# Fitting a nanobody to a helical face of a histidine kinase

How does a binder cover a greasy patch that has charged groups all around it? That is the problem posed by this site on a histidine kinase, or possibly one domain of it, from an unclassified Hymenobacter. Its helices expose phenylalanine and valine beside lysine, arginine and glutamate.

Target sequence: MLNPFEFQQARVKQVVFKSRLRSVLYGVRDAEPDLCALPANPLHQWVEQHLRPSYPAAAELPQLDAVLRRQLARGQALLDQYRRGRIEEARAGLTALDADAAEIDGLLQSLEQQGAAA

Starting nanobody: EVQLLESGGGLVQPGGSLRLSCAASGRISDDDGIGWFRQAPGKGREFVATIVWSLDVTYYGDSVKGRFTISRDNSKNTAYLQMNSLRAEDTAVYYCAAYNVLKPVSEDGSGAEYWGQGTQVTVSS

Co-folded model of the target and the binder:
């Protein structure tokens, strides 16, 4: 079972991802080539390297897999819109990522509570 | 390269307060965190608090949550740890560390890139 510190580091990875994507859509920084690529996503890497081995039968894992893939696909679509000059459309789409982030947080919280139950 | 210098340690009675400073020289990148770890005599080093520099996001170890507050002053390139309601078990050498928050860092700080020399905090009744 993973401890609360490891789950908190996972949440930080999610927060940084959202911040980076938002910064790109607001012209604050350039997009890295693989910003929305699943293999490069630090939260996905943590899921595969640490979470899945510790919780192999947890029902939350398929749901987390699905929302991570959906979040990244959404993020890539926003980057594509931004690059085509659809700036306001891309920025408006950030709201869907907030919902994805909340779903991810809820799944991590559910898994964390399973490890903490005495 | 980042160099870190802790200050503000000292002797204090239980229930007292101290503020530790971690002055950084060099560039702190957007993905860097400044964190505090502590090591009591005969114990392993443990996580105290981190602030993610670009986002002002903070998180704390369970034993200090509600009593300690980490903050930053970007103009002075300095992180602060405000320690209130100090207890004897808070006695330790406190180390500040800088690390990329996207890379693995263990609860004892293993994996952090830059470390200060430490400052002693002693809480004695």
């Amino acid at each position: 079972m993973l401890n609360p510190f490891e789950f908190q580091q996972a949440r930080v990875k999610q927060v940084v991802f959202k911040s980076r994507l938002r910064s790109v859509l607001y012209g604050v920084r350039d997009a890295e080539p693989d910003l929305c690529a699943l293999p490069a996503n630090p939260l996905h890497q943590w899921v595969e390297q640490h979470l899945r081995p510790s919780y192999p039968a947890a029902a939350e894992l398929p749901q987390l897999d699905a929302v991570l893939r959906r979040q990244l696909a959404r993020g890539q679509a926003l980057l594509d819109q931004y690059r085509r000059g659809r700036i306001e459309e891309a920025r408006a789409g950030l709201t869907a990522l907030d919902a994805d982030a909340a779903e991810i947080d809820g799944l991590l919280q559910s898994l964390e509570q399973q490890g903490a139950a005495a | 390269e980042v160099q870190l210098l802790e200050s503000g340690g000292g002797l204090v009675q239980p229930g007292g307060s101290l503020r530790l400073s971690c002055a950084a020289s060099g560039r702190i990148s957007d993905d860097d965190g400044i964190g505090w770890f502590r090591q009591a005599p005969g114990k392993g080093r443990e996580f105290v608090a981190t602030i993610v520099w670009s986002l002002d996001v903070t998180y704390y170890g369970d034993s200090v949550k509600g009593r300690f507050t980490i903050s930053r002053d970007n103009s002075k390139n300095t992180a602060y740890l405000q320690m209130n309601s100090l207890r004897a078990e808070d006695t330790a050498v406190y180390y500040c560390a800088a690390y990329n928050v996207l890379k693995p860092v263990s609860e004892d700080g293993s994996g952090a890139e830059y470390w200060g020399q430490g400052t002693q905090v002693t809480v004695s009744s």

All structures and binding outcomes here are computed predictions about the interface, with no experiment behind them. Residues are numbered sequentially along each chain, without an antibody numbering scheme.

At the start, binder D30 and D31 form salt bridges with target R29 and R20, respectively. Binder L55, V101 and L102 cover the area around target V12 and V16, while binder F47, Y59 and E107 gather around target F5. Each round makes one swap in the running best, initially this nanobody.

## Round 1: D31R

Problem: Would D31R, in CDR1, be considered an affinity-maturing change?

Solution: No, it is predicted to erode affinity severely. The aspartate pairs with target R20, whereas the arginine cannot be placed with confidence. Repulsion between positive charges is a plausible cause. The starting design stays.

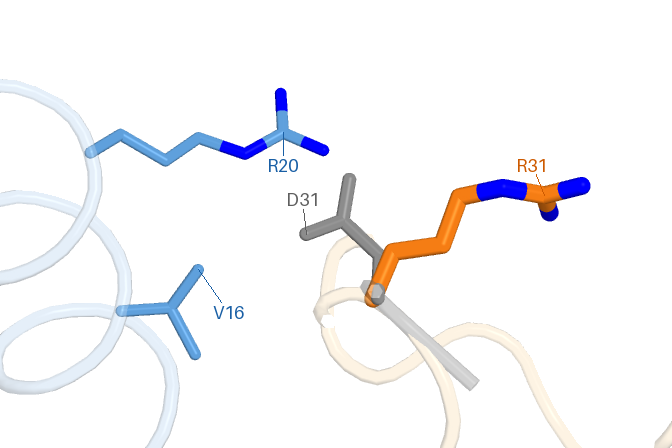
D31R near target V16 and R20, with the old side chain gray, the new one orange and target residues blue. Throughout, dashed lines are the polar contacts of just the one model drawn; the text counts only contacts that most of the models share.

## Round 2: L102Y

Problem: With L102Y in CDR3, is binding tightened or loosened?

Solution: Greatly loosened, by the look of the prediction. Leucine rests against target K13, V16 and P42, but the tyrosine variant yields no reliable geometry. Its ring may be too bulky here, and the swap is dropped.

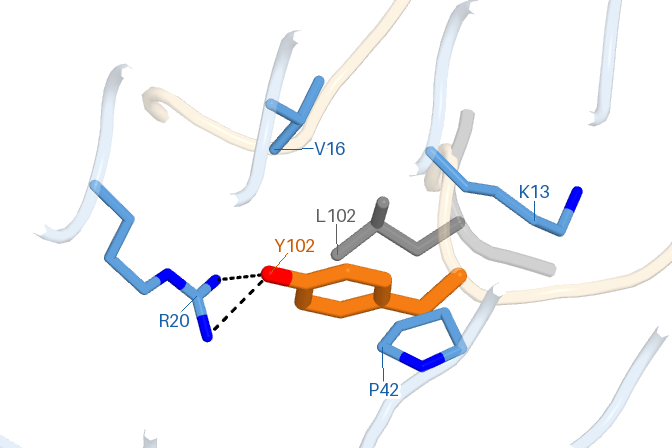
L102Y beside target K13, V16, R20 and P42.

## Round 3: L55R

Problem: What is L55R, in CDR2, likely to do to binding?

Solution: The prediction is that it diminishes it. Leucine lies across target V15, V16 and S19. Arginine touches and hydrogen bonds to that serine but leaves both valines, suggesting that a long, charged side chain suits this spot poorly. Leucine stays.

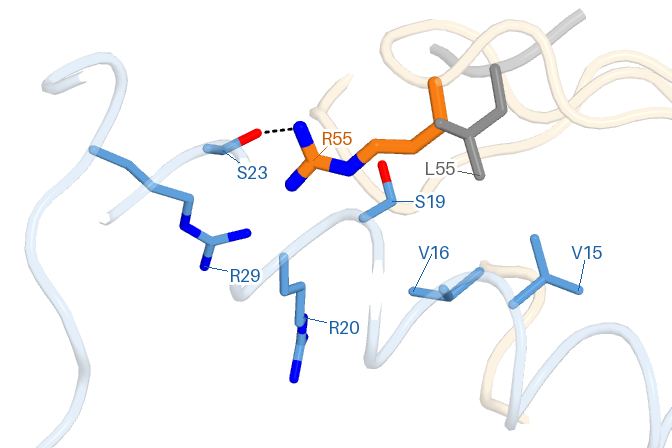
L55R with target V15, V16, S19 and their neighbors.

## Round 4: P104Y

Problem: What consequence would you predict for target engagement from P104Y, in CDR3?

Solution: Stronger engagement is expected. Proline makes no consistent contact, while tyrosine reaches target E6 and H50 and hydrogen bonds to the glutamate. Binder E107 also settles against target N3. A ring tipped with a hydroxyl offers both surface and polarity, which probably suits this edge of the site. P104Y joins the running best.

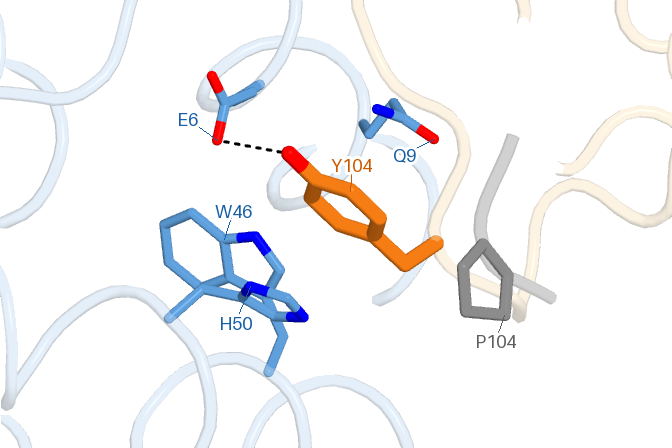
P104Y among target E6, Q9, W46 and H50.

## Round 5: L55F

Problem: Does L55F, in CDR2, count as affinity maturation?

Solution: No, it erodes predicted affinity. Phenylalanine keeps target V16 and S19, gives up V15 and extends to R20 and R29, while binder E107 loses its packing against target N3. The larger side chain may crowd the site despite its wider reach. The swap is set aside.

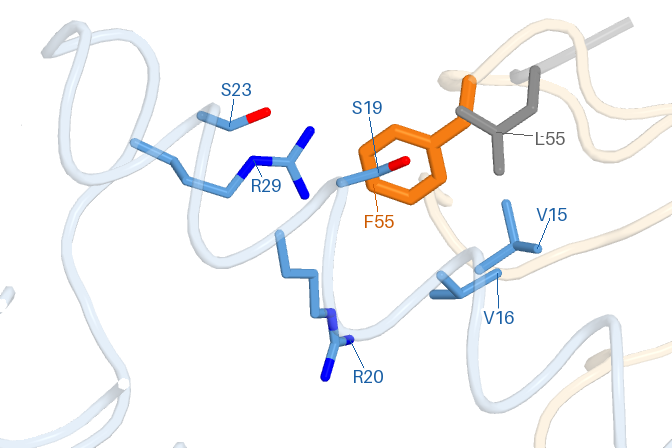
L55F near target V15, V16, S19, R20 and R29.

## Round 6: L55V

Problem: Does L55V, at the same position, tighten or loosen binding?

Solution: Seemingly neither, as modelled. Valine holds target V15 but falls short of V16 and S19, and binder E107 again stops resting on target N3. The leucine's full reach appears dispensable, but the running best is unchanged.

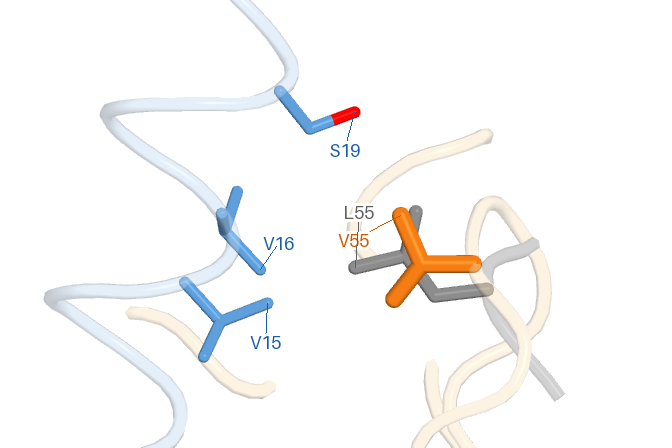
L55V facing target V15, V16 and S19.

## Round 7: L102F

Problem: How is L102F, in CDR3, likely to affect binding?

Solution: It is expected to diminish it. Phenylalanine meets target K13, V16 and P42 just as leucine does, so the contacts alone do not explain the loss. Together with the tyrosine result, it suggests that aromatic rings fit badly here. The swap is not kept.

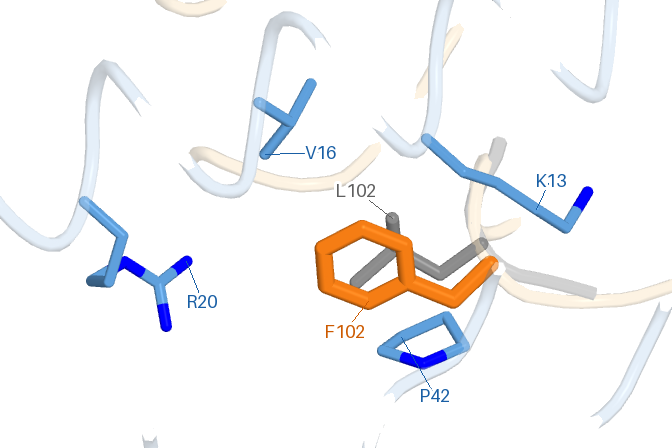
L102F alongside target K13, V16, R20 and P42.

## Round 8: E107P

Problem: What follows for target engagement from E107P, in CDR3?

Solution: Probably stronger engagement, by the prediction. Glutamate hydrogen bonds to target N3 and leans on N3 and F5. Proline gives up that bond and sits against target N3 and E6. It may help by stiffening the loop, or by removing a negative charge near target E6. E107P is carried forward with P104Y.

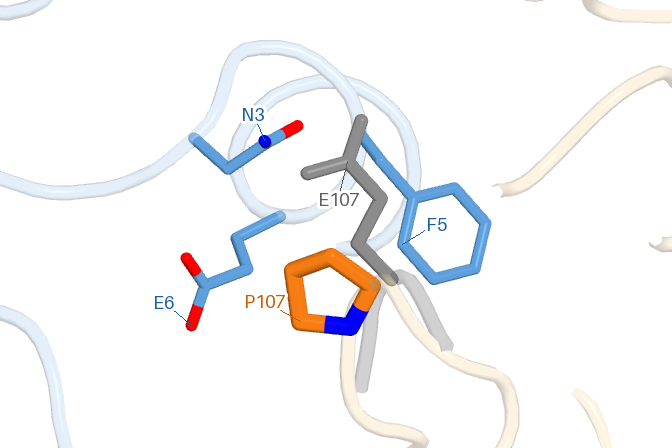
E107P next to target N3, F5 and E6.

## Round 9: L102D

Problem: Would L102D, in CDR3, qualify as an affinity-maturing swap?

Solution: Yes, it matures predicted affinity. Aspartate keeps the contact with target P42 and trades leucine's packing on K13 and V16 for a salt bridge to R20. Binder V101 picks up target V16, although binder D30 loses its bridge to target R29 and binder Y59 leaves target V12. The new charge pair seems to outweigh these losses. L102D enters the running best.

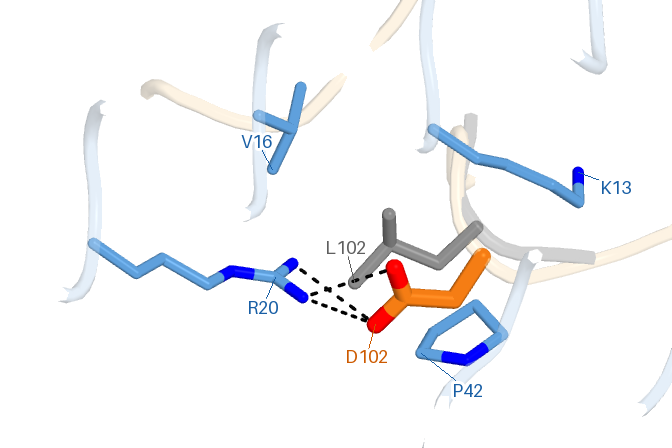
L102D with target K13, V16, R20 and P42.

## Round 10: D31N

Problem: With D31N in CDR1, is binding tighter or looser?

Solution: Apparently neither, in the computed complex. The salt bridge to target R20 fades to a glancing contact, and binder V101 slips off target V16. With binder D102 now paired to that arginine, a neutral residue at 31 may be affordable. The running best retains D31.

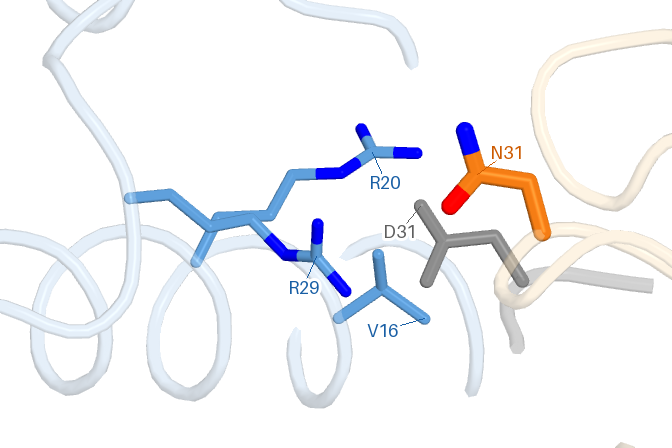
D31N near target V16, R20 and R29.

## Round 11: V52M

Problem: What is V52M, in CDR2, likely to do to binding?

Solution: Likely nothing, according to the prediction. Valine touches target V12, and methionine stretches to V16 as well. Binder L55 and V101 already cover that residue, which may make the addition redundant. Valine stays.

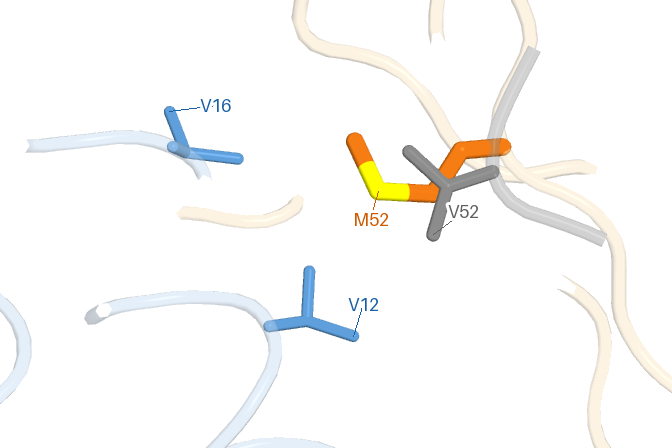
V52M beside target V12 and V16.

## Round 12: D102F

Problem: Can you predict the consequence of D102F, in CDR3, for target engagement?

Solution: Much weaker engagement is predicted. Phenylalanine spreads over target K13, V16, R20 and P42, and binder Y59 regains target V12, but the aspartate's salt bridge to target R20 disappears. Broad aromatic contact looks like a poor substitute for a matched charge. Aspartate remains.

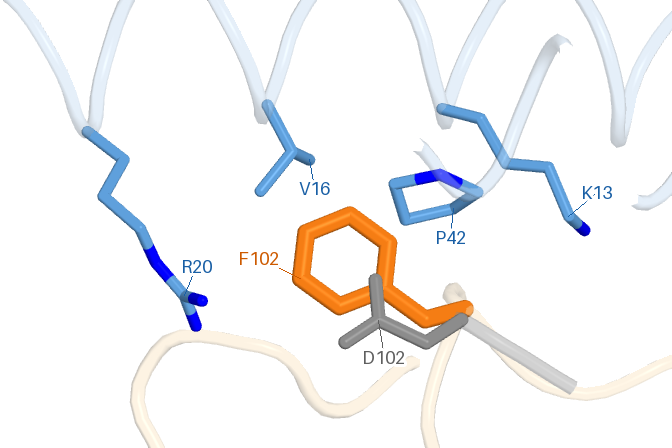
D102F among target K13, V16, R20 and P42.

## Round 13: S106A

Problem: Is S106A, in CDR3, an affinity-maturing change?

Solution: No, computed affinity stays flat. Serine and alanine both merely graze target F5, so the hydroxyl probably contributes little. The running best keeps serine.

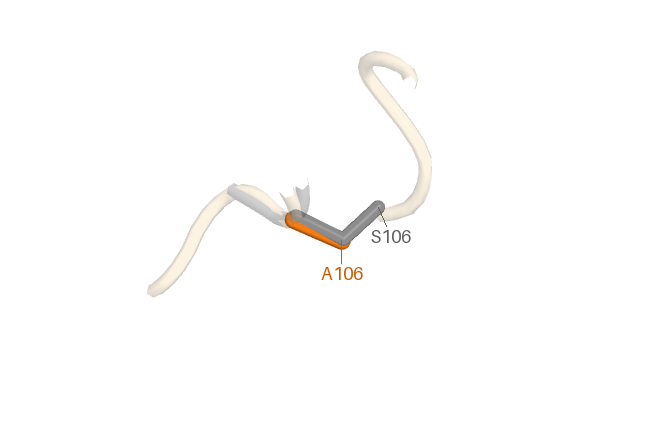
S106A, with no target residue near enough to draw.

## Round 14: V101A

Problem: Is binding tightened or loosened by V101A, in CDR3?

Solution: Loosened, as modelled. The backbone hydrogen bond to target K13 survives, but alanine loses the valine's contact with target V12 and V16. Covering those nonpolar side chains appears to matter, and valine is retained.

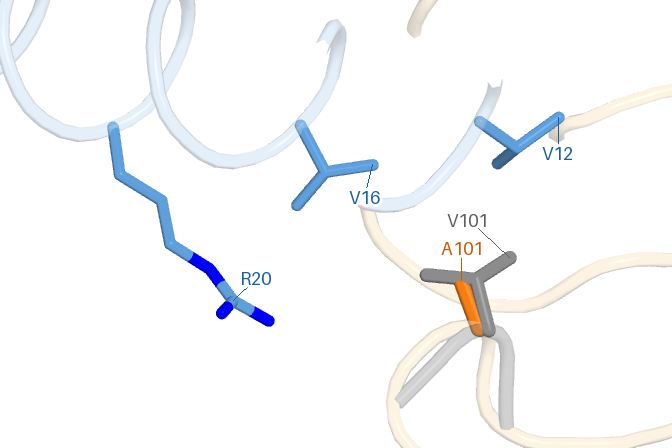
V101A facing target V12, V16 and R20.

## Round 15: Y104D

Problem: What effect is Y104D, in CDR3, likely to have on binding?

Solution: Predicted binding diminishes. Aspartate loses the tyrosine's hydrogen bond and packing with target E6, though it forms a salt bridge to K13 and adds a hydrogen bond to the H50 contact. Elsewhere, binder Y59 and P107 gain packing on target V12 and F5, respectively, and binder D102 gains a backbone hydrogen bond to target K13, while binder F37 leaves target F5.

The new polar bonds may not repay the loss of the ring and the cost of stripping water from a charge. Tyrosine stays.

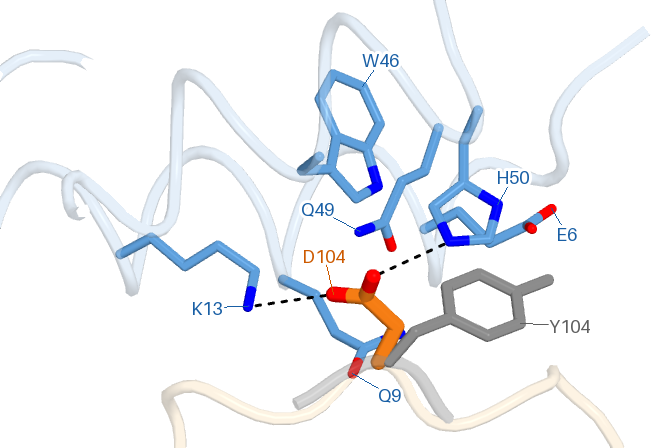
Y104D with target E6, K13, H50 and their neighbors.

## Round 16: L55Q

Problem: What would you predict for target engagement after L55Q, in CDR2?

Solution: Probably no change in modelled engagement. In the running best, leucine touches target V16 and S19, whereas glutamine rests on V15 and hydrogen bonds to S19. This position seems to accept a polar side chain of moderate size. The swap is not carried forward.

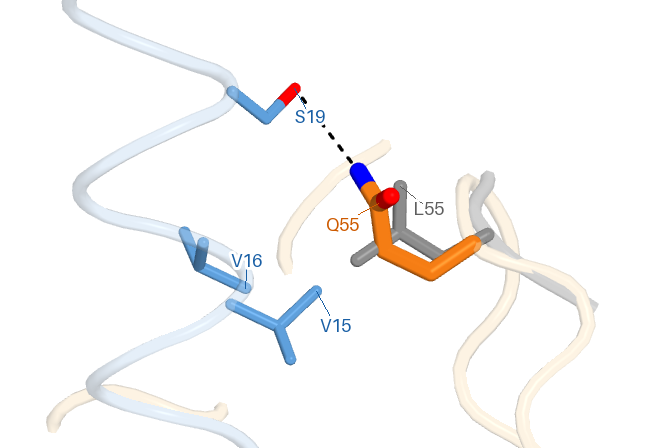
L55Q beside target V15, V16 and S19.

## The resulting design: P104Y/E107P/L102D

The overall best carries P104Y/E107P/L102D, all in CDR3. It is predicted to bind far better than the starting nanobody, and its interface is modelled with confidence.

Final sequence: EVQLLESGGGLVQPGGSLRLSCAASGRISDDDGIGWFRQAPGKGREFVATIVWSLDVTYYGDSVKGRFTISRDNSKNTAYLQMNSLRAEDTAVYYCAAYNVDKYVSPDGSGAEYWGQGTQVTVSS

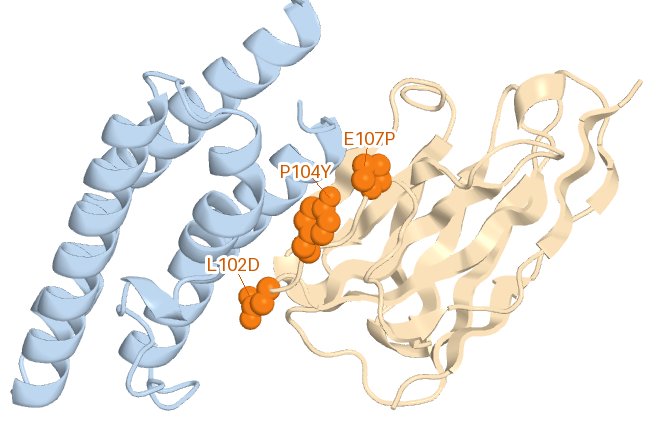
The whole complex, with the target pale blue, the binder pale orange and the P104Y/E107P/L102D side chains as orange spheres.

## What this target wants

The predictions favor nonpolar cover for the target's exposed hydrophobic residues. Binder V101 needs enough bulk to reach target V12 and V16, supported by binder V52 and L55. Binder F37, F47, Y59 and V105 surround target F5, though no round tests them. Backbone hydrogen bonds also tie CDR3 to target Q9 and K13.

Around that core, they favor aspartate at binder 102 to pair with target R20, tyrosine at binder 104 against target E6 and H50, and proline at binder 107 beside target N3 and E6. With D102 in place, binder 31 can be aspartate or asparagine. Binder 55 accepts leucine, valine or glutamine, while methionine at 52 and alanine at 106 bring no clear gain.

On the binder, the predictions argue against arginine at 31, arginine or phenylalanine at 55, alanine at 101, aromatic rings at 102 and aspartate at 104. Touching more of this surface is not enough: the favored side chains match their neighbors in size and chemistry.